The binder covered a patch of ferrous iron transport protein A from Proteocatella made up of several strands, their adjoining loops and the edge of a helix. This surface mixed exposed hydrophobic side chains with polar and charged ones.

Target sequence: MPLSMAATNNEVTVMDFRGNSSVTRRLNELGLVKGTRIKVIQGSRNGSMLIKVLNSKLVINLSTAHGVIVA

Starting antibody Fv: VH: EVKLDETGGGLVQPGRPMKLSCVASGFTFNPIFYNWVRQSPEKGLEWVAQILGSDFRPETYYSDSVKGRFTISRDDSKSSVYLQMNNLRAEDMGIYYCTSINEESVYWGQGTLVTVSA VL: DVVMTQTPLSLPVSLGDQASISCRSSQSLNPYNFFAAPHWYLQKPGQSPKLLIYKVSNRFSGVPDRFSGSGSGTDFTLKISRVEAEDLGVYFCSQMNADSETFGGGTKLEIK

In silico complex, binder last:
């Protein structure tokens, strides 16, 4: 499922990416690589998500998060 | 212009409470979170507490040195962040800064002095 | 917690000198994520700290180009190519891993 649809307080694993290679490379630089576990903290009122990746906060907008496939 | 104004510091006896306030203004985008950070000659800069910004539910985090004694909170209608400090100790003495954190920006207030003396 | 170790603690210089300040982290840092990368602050006398360099090497708005940052992994450096009187004060490195923030011990840049 898309990361944008993951429930709060759940841990999910990055499985794949929908975006082009440039977007995927940027996400990989932020620590979002296949097999990485993510904790979904919460969505924001402004269309972003707060997540934890490798024990660090990351703010990601929902359109970008929609391109990250998780399980 | 982003502005953070801390108030509420002063002289307090050990074991007593004190409440700090931080009034925030001038943001183009709401901060992701706020921190309280204190500064003393012995320990330098030391993070105290964090609260998520107004775009999120107000989840809070504390350093081990203050956990159970301090409470960070916010009032979005007043653009304010608070630090309730209970059971103050000599090691809590210092200048307390409110900071606001966004992607690629961090702003600091001017600080408010907390003196803990018997 | 991630420990940030700064050296030197005191850096006496003459105006116009090059200055170099080191910061070492106890864990590898991610320079692409603001909430995992090292940052540098300057605290001028009588003032609060102000952001100087973020994510290793990016100058914050209004910061002169004589300031530069570099590094990777656990080793990070702040350089001032030609020290001016307005550069005097205490420099701190920091990082925001997990739910906390940790700072280096500071480096006081002062005139010989």

Every structure and every verdict on binding below came from computation, with nothing measured at the bench. Numbering runs sequentially along each chain, without an antibody scheme. Binder residues are marked VH or VL, and all other numbered residues are the target's.

## Variant 1: VH 50 and 52

The starting Fv, as the first working design, received VH Gln50 to Pro and VH Leu52 to Arg in CDR-H2. The glutamine had hydrogen-bonded to target Lys57, and the leucine had rested against Leu50. The variant's predicted affinity was far lower, and no reliable complex emerged. Proline cannot supply that side-chain bond, and arginine put charge at a hydrophobic contact, so either could have been responsible.

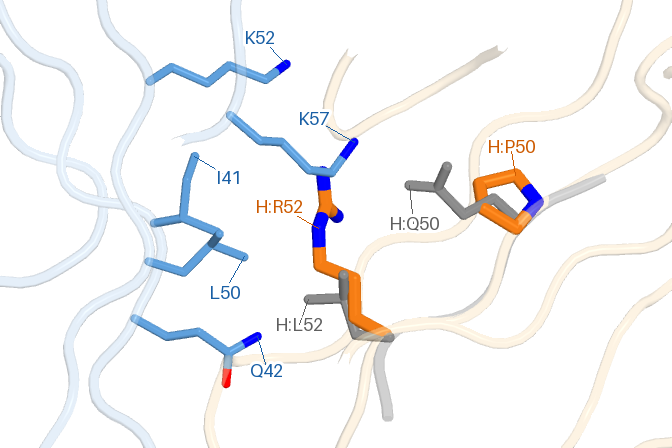
VH Gln50 to Pro and VH Leu52 to Arg are overlaid on the earlier pose, with old side chains gray, new ones orange and target residues, including Leu50 and Lys57, blue. Here and below, any dashes link polar atoms that lie close in one sampled model; the text counts only contacts that most of the models share.

## Variant 2: VH 55 and VL 97

VH Asp55 to Asn came with VL Asn97 to Arg. The aspartate had hydrogen-bonded to target Asn46 and, backbone to backbone, to Arg45, while VL Asn97 had bonded to Ser56. Relative to the working design, this variant was predicted to bind better, and it was kept. VH Asn55 retained only the backbone bond, while VL Arg97 held Ser56 and added a bond to the backbone of Leu54. That extra reach may have helped, though neither substitution was tried alone.

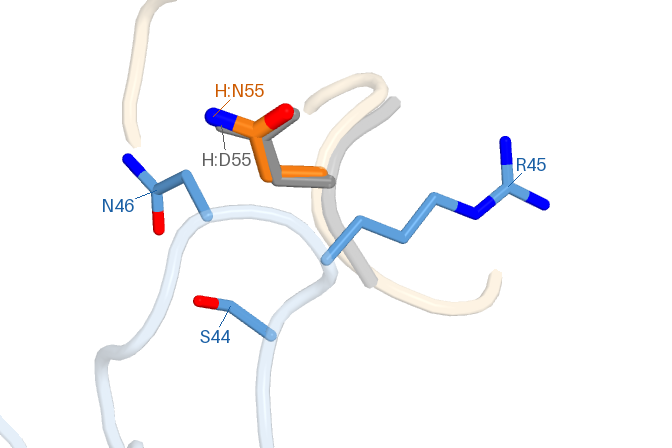
VH Asp55 to Asn is shown with target Ser44, Arg45 and Asn46.

## Variant 3: VH 57

VH Arg57 to Glu changed a CDR-H2 residue that lay against target Gln42 and made a backbone hydrogen bond to it. With this substitution, computed affinity rose, and it was carried forward. Glutamate kept the bond and formed a salt bridge with Arg45, suggesting that a negative charge suited this positive neighbor.

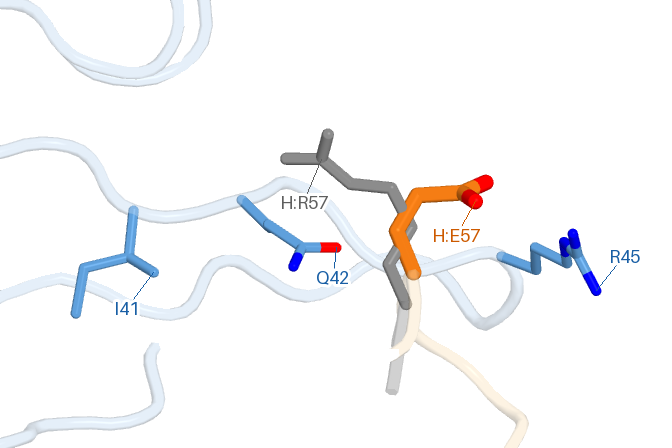
VH Arg57 to Glu appears beside target Gln42 and Arg45.

## Variant 4: VL 35 and 99

VL Phe35 to Trp was paired with VL Asp99 to Ile. The phenylalanine had pressed against target Lys57, and the aspartate had formed salt bridges with Lys52 and Lys57. The model suggested that affinity ended far lower than before, and it could not place the binder with confidence. A bulkier ring or the loss of charge beside two lysines may have been the cause.

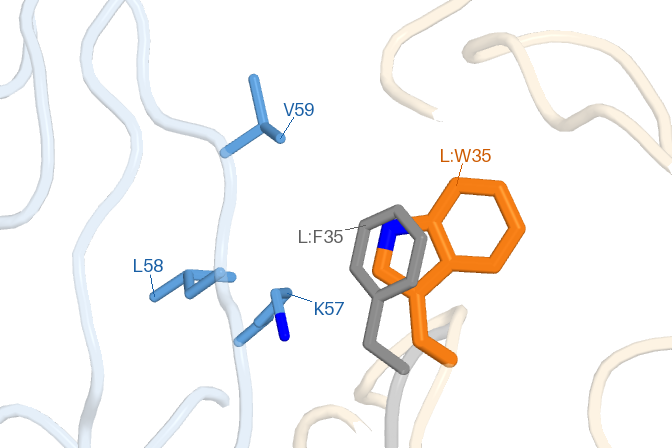
VL Phe35 to Trp is superimposed on the earlier pose near target Lys57, Leu58 and Val59.

## Variant 5: VL 32 and 36

CDR-L1 received VL Tyr32 to Lys and VL Ala36 to Ser. The tyrosine had leaned on target Glu29, and the alanine had grazed Ser56. Engineered into the working design, the pair loosened predicted binding. Both contacts persisted, leaving the decline unexplained.

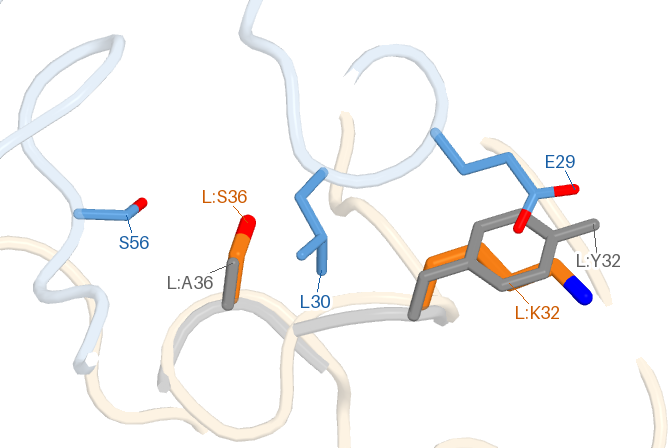
VL Tyr32 to Lys and VL Ala36 to Ser are drawn with target Glu29, Leu30 and Ser56.

## Variant 6: VH 56 and VL 32

VH Phe56 to Trp accompanied VL Tyr32 to Lys. The phenylalanine had nestled among target Gln42, Gly43, Ser44 and Leu50, and the tyrosine against Glu29. Affinity, as modelled, was lower than the working design's. Lysine still met Glu29, but tryptophan traded Gly43 and Ser44 for Arg45, Ser48 and Met49. The backbone pairing of VH Asn55 with Arg45 gave way to a different hydrogen bond, so the larger ring may have shifted the loop.

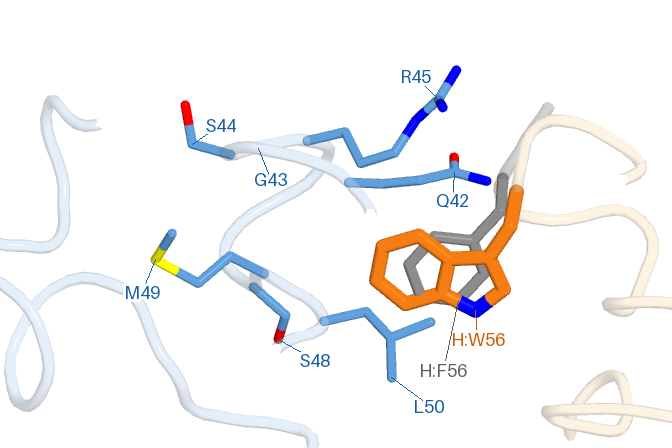
VH Phe56 to Trp is shown among target Gln42 through Arg45 and Ser48 through Leu50.

## Variant 7: VH 56 and 59

VH Phe56 to Trp, at the same site by target Leu50, was combined with VH Glu59 to His, which replaced a hydrogen-bond partner of Gln42. This variant was predicted to bind worse than the working design. Histidine only brushed Ile41 and Gln42, tryptophan again moved toward Ser48 and Met49, and VH Asn55 lost its backbone pairing with Arg45. Either lost bond could have contributed.

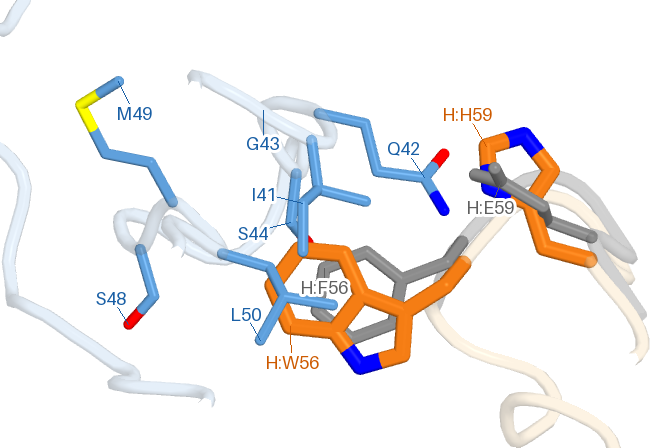
VH Phe56 to Trp and VH Glu59 to His appear with target Ile41, Gln42, Met49 and Leu50.

## Variant 8: VL 30 and 99

Next came VL Asn30 to Ser and VL Asp99 to Asn. The old residues had, respectively, bonded to the backbone of target Glu29 and bridged Lys52 and Lys57. With these changes, expected affinity fell. Serine scarcely reached Glu29, and the new asparagine offered just a hydrogen bond to Lys57. Weaker polar contacts at either site were a plausible cause.

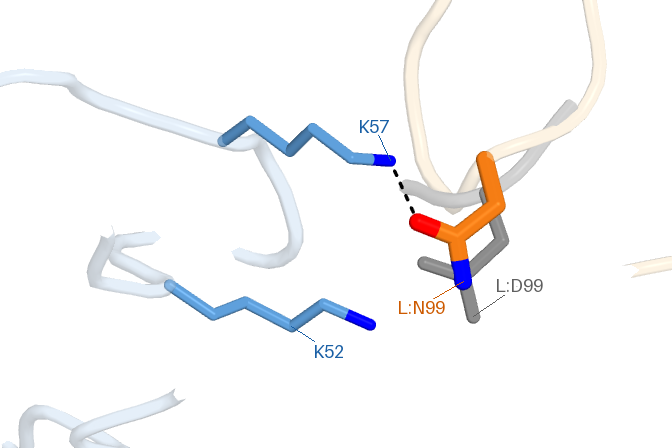
VL Asp99 to Asn is drawn beside target Lys52 and Lys57.

## Variant 9: VH 33 and 103

VH Phe33 to Tyr in CDR-H1 and VH Glu103 to Gln in CDR-H3 altered residues lying against target Lys57 and Val59, respectively. The model put affinity far below its previous level and gave no dependable pose. Both substitutions were conservative, and the earlier contacts did not explain so large a drop.

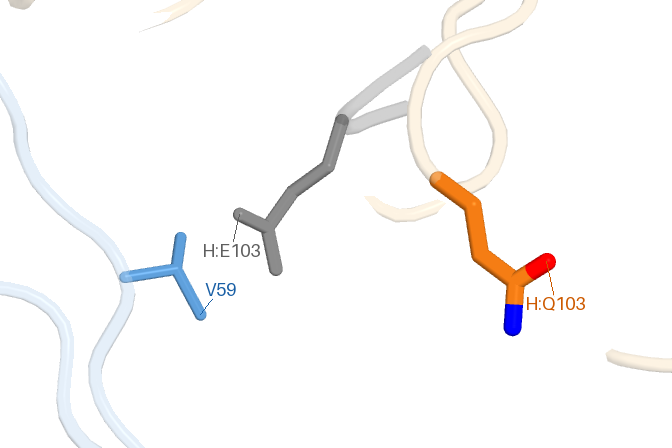
VH Glu103 to Gln is overlaid on the earlier pose beside target Val59.

## Variant 10: VH 56 and VL 33

VH Phe56 to Asp replaced the ring next to target Gln42 and Leu50, while VL Asn33 to Leu replaced an amide bonded to the backbone of Lys57. Together they greatly loosened predicted binding, leaving the binder's placement uncertain. Aspartate probably suited the ring's site poorly, and leucine's side chain could not hydrogen-bond.

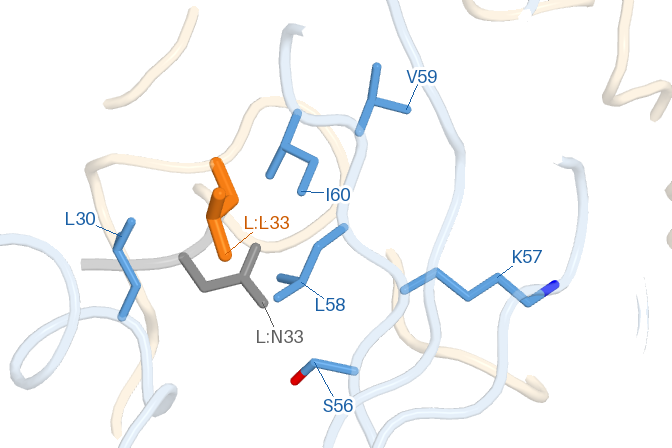
VL Asn33 to Leu is shown with target Leu30 and Ser56 through Ile60.

## Variant 11: VH 50 and 56

VH Gln50 to Glu and VH Phe56 to Leu changed a hydrogen-bond partner of target Lys57 and the ring beside Leu50. Computed affinity was far lower than the working design's, with no trustworthy complex. Glutamate might have been expected to pair with the lysine, but the cost of burying its charge, or of losing the ring, may have outweighed any benefit.

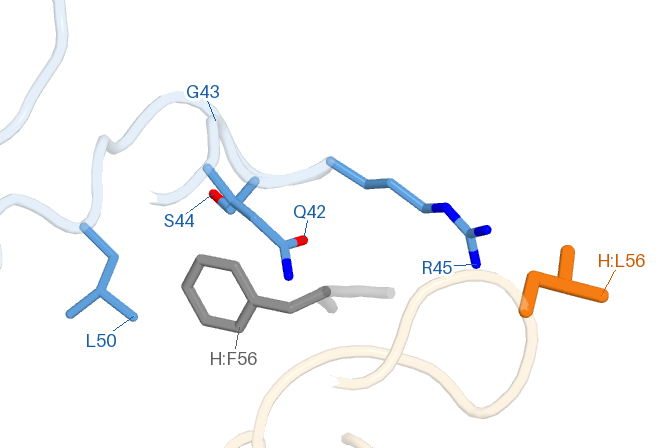
VH Phe56 to Leu is laid onto the earlier pose near target Gln42, Ser44 and Leu50.

## Variant 12: VH 32

VH Ile32 to Val removed a single carbon from a CDR-H1 side chain touching target Val59. Relative to the working design, it was predicted to bind far worse, and no convincing pose was found. The full reach of isoleucine seemed to matter at this hydrophobic contact.

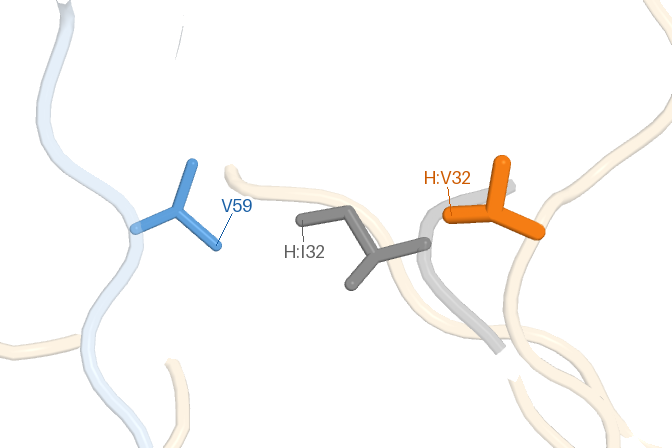
VH Ile32 to Val is superimposed on the earlier pose beside target Val59.

## Variant 13: VL 33

VL Asn33 to Met replaced the CDR-L1 amide bonded to the backbone of target Lys57. Through this one change, modelled affinity fell sharply, and the binding geometry became uncertain. Like leucine earlier, methionine probably could not stand in for that hydrogen bond.

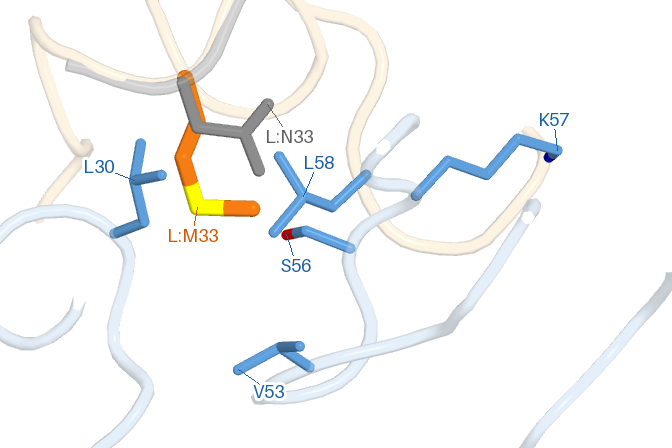
VL Asn33 to Met appears with target Leu30, Val53 and Lys57.

## Variant 14: VL 32

VL Tyr32 to Lys, at the contact with target Glu29, was now tried alone. The model suggested that it left affinity lower than before. Lysine lay against Glu29 without forming a salt bridge, so the broad ring may simply have fitted better. This substitution could therefore have contributed to the declines in variants 5 and 6.

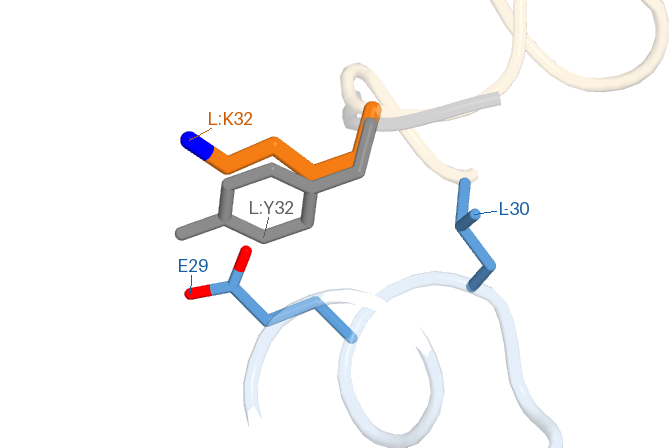
VL Tyr32 to Lys is drawn beside target Glu29 and Leu30.

## Variant 15: VH 54 and VL 97

VH Ser54 to Met was joined by VL Arg97 to Lys. In the working design, the serine only skimmed target Arg45, while the arginine bonded to Leu54 and Ser56. The pair tightened predicted binding and was kept. VH Met54 made a backbone hydrogen bond to Arg45, whereas VL Lys97 had only faint contact with Leu54, Asn55 and Ser56. The gain may have come from VH, though it was not isolated, and the arginine's bonds appeared dispensable.

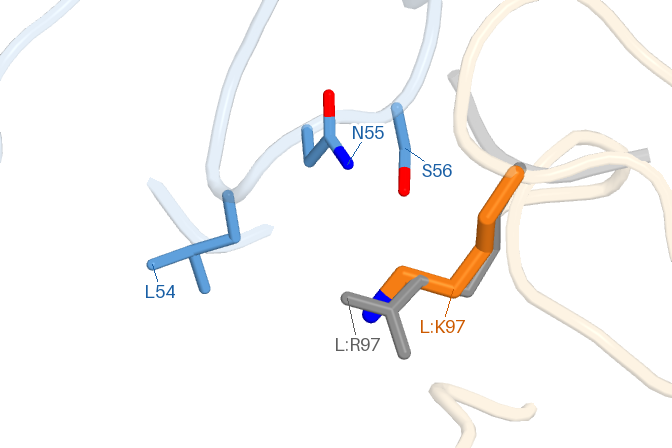
VL Arg97 to Lys is shown with target Leu54, Asn55 and Ser56.

## Variant 16: VL 33 and 99

VL Asn33 to Phe and VL Asp99 to Ser replaced the amide bonded to the backbone of target Lys57 and the acid bridging Lys52 and Lys57. Expected affinity was far below the working design's, and no reliable pose resulted. This fitted a need for hydrogen bonding at VL 33, although the second substitution could also have hurt.

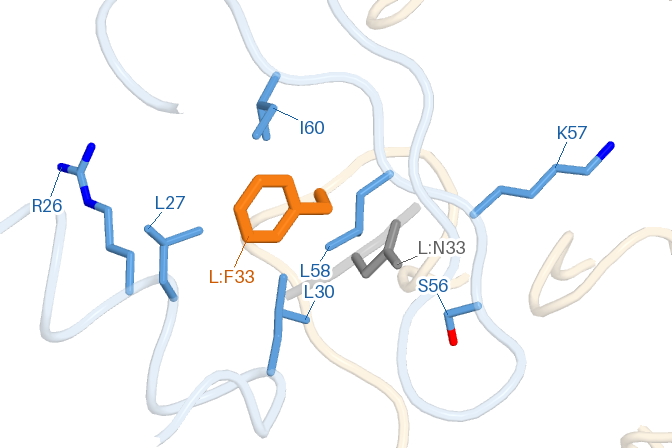
VL Asn33 to Phe appears among target Leu27, Leu30, Lys57 and Leu58.

## Variant 17: VH 33 and VL 98

VH Phe33 to Met came with VL Ala98 to Phe in CDR-L3. The old ring had rested on target Lys57, and the alanine had paired backbones with Asn55. This variant was predicted to bind better than the working design, and both substitutions were kept.

Methionine maintained the Lys57 contact. VL Phe98 kept the backbone pairing, added a backbone bond to Lys57 and spread across Ile41, Lys52, Asn55, Ser56 and Lys57. Framework VH Tyr61 also met Lys57, while VL Asp99 lost both salt bridges. Broader packing plausibly outweighed that loss, but the credit belonged to the pair.

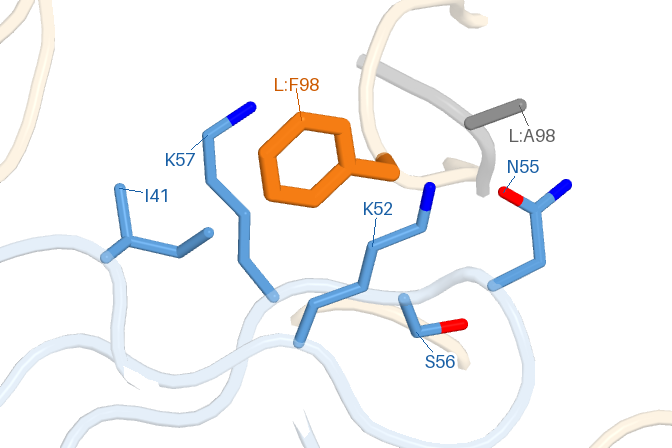
VL Ala98 to Phe is drawn with target Ile41, Lys52 and Asn55 through Lys57.

## The resulting design

Variant 17 was the best overall, with a confidently modelled interface and far better predicted binding than the start. It carried VH Phe33 to Met, VH Ser54 to Met, VH Asp55 to Asn, VH Arg57 to Glu, VL Asn97 to Lys and VL Ala98 to Phe.

Final sequence: VH: EVKLDETGGGLVQPGRPMKLSCVASGFTFNPIMYNWVRQSPEKGLEWVAQILGMNFEPETYYSDSVKGRFTISRDDSKSSVYLQMNNLRAEDMGIYYCTSINEESVYWGQGTLVTVSA VL: DVVMTQTPLSLPVSLGDQASISCRSSQSLNPYNFFAAPHWYLQKPGQSPKLLIYKVSNRFSGVPDRFSGSGSGTDFTLKISRVEAEDLGVYFCSQMKFDSETFGGGTKLEIK

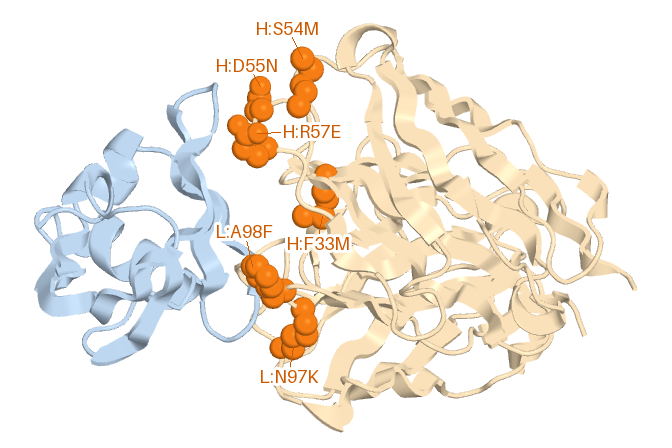
The whole final complex shows the target in pale blue and the binder in pale orange, with side chains that differ from the start as orange spheres.

The predictions favored surrounding target Lys57 with nonpolar and aromatic side chains (VH Met33, VH Tyr61, VL Phe35 and VL Phe98) and hydrogen-bonding amides (VH Gln50 and VL Asn33). Near Arg45, they favored backbone bonds from CDR-H2 and an acid at VH 57. Elsewhere the preferred design kept VH Ile32 against Val59, VH Leu52 and VH Phe56 against Leu50, and VL Tyr32 against Glu29.

The clearest changes to avoid, each tested alone, were valine at VH 32, methionine at VL 33 and lysine at VL 32. Every replacement of VH Gln50, VH Phe56 or VL Asp99 was also disfavored, though always alongside another substitution. Keeping those residues was the safer reading of the predictions, even though the aspartate's salt bridges were absent from the final model.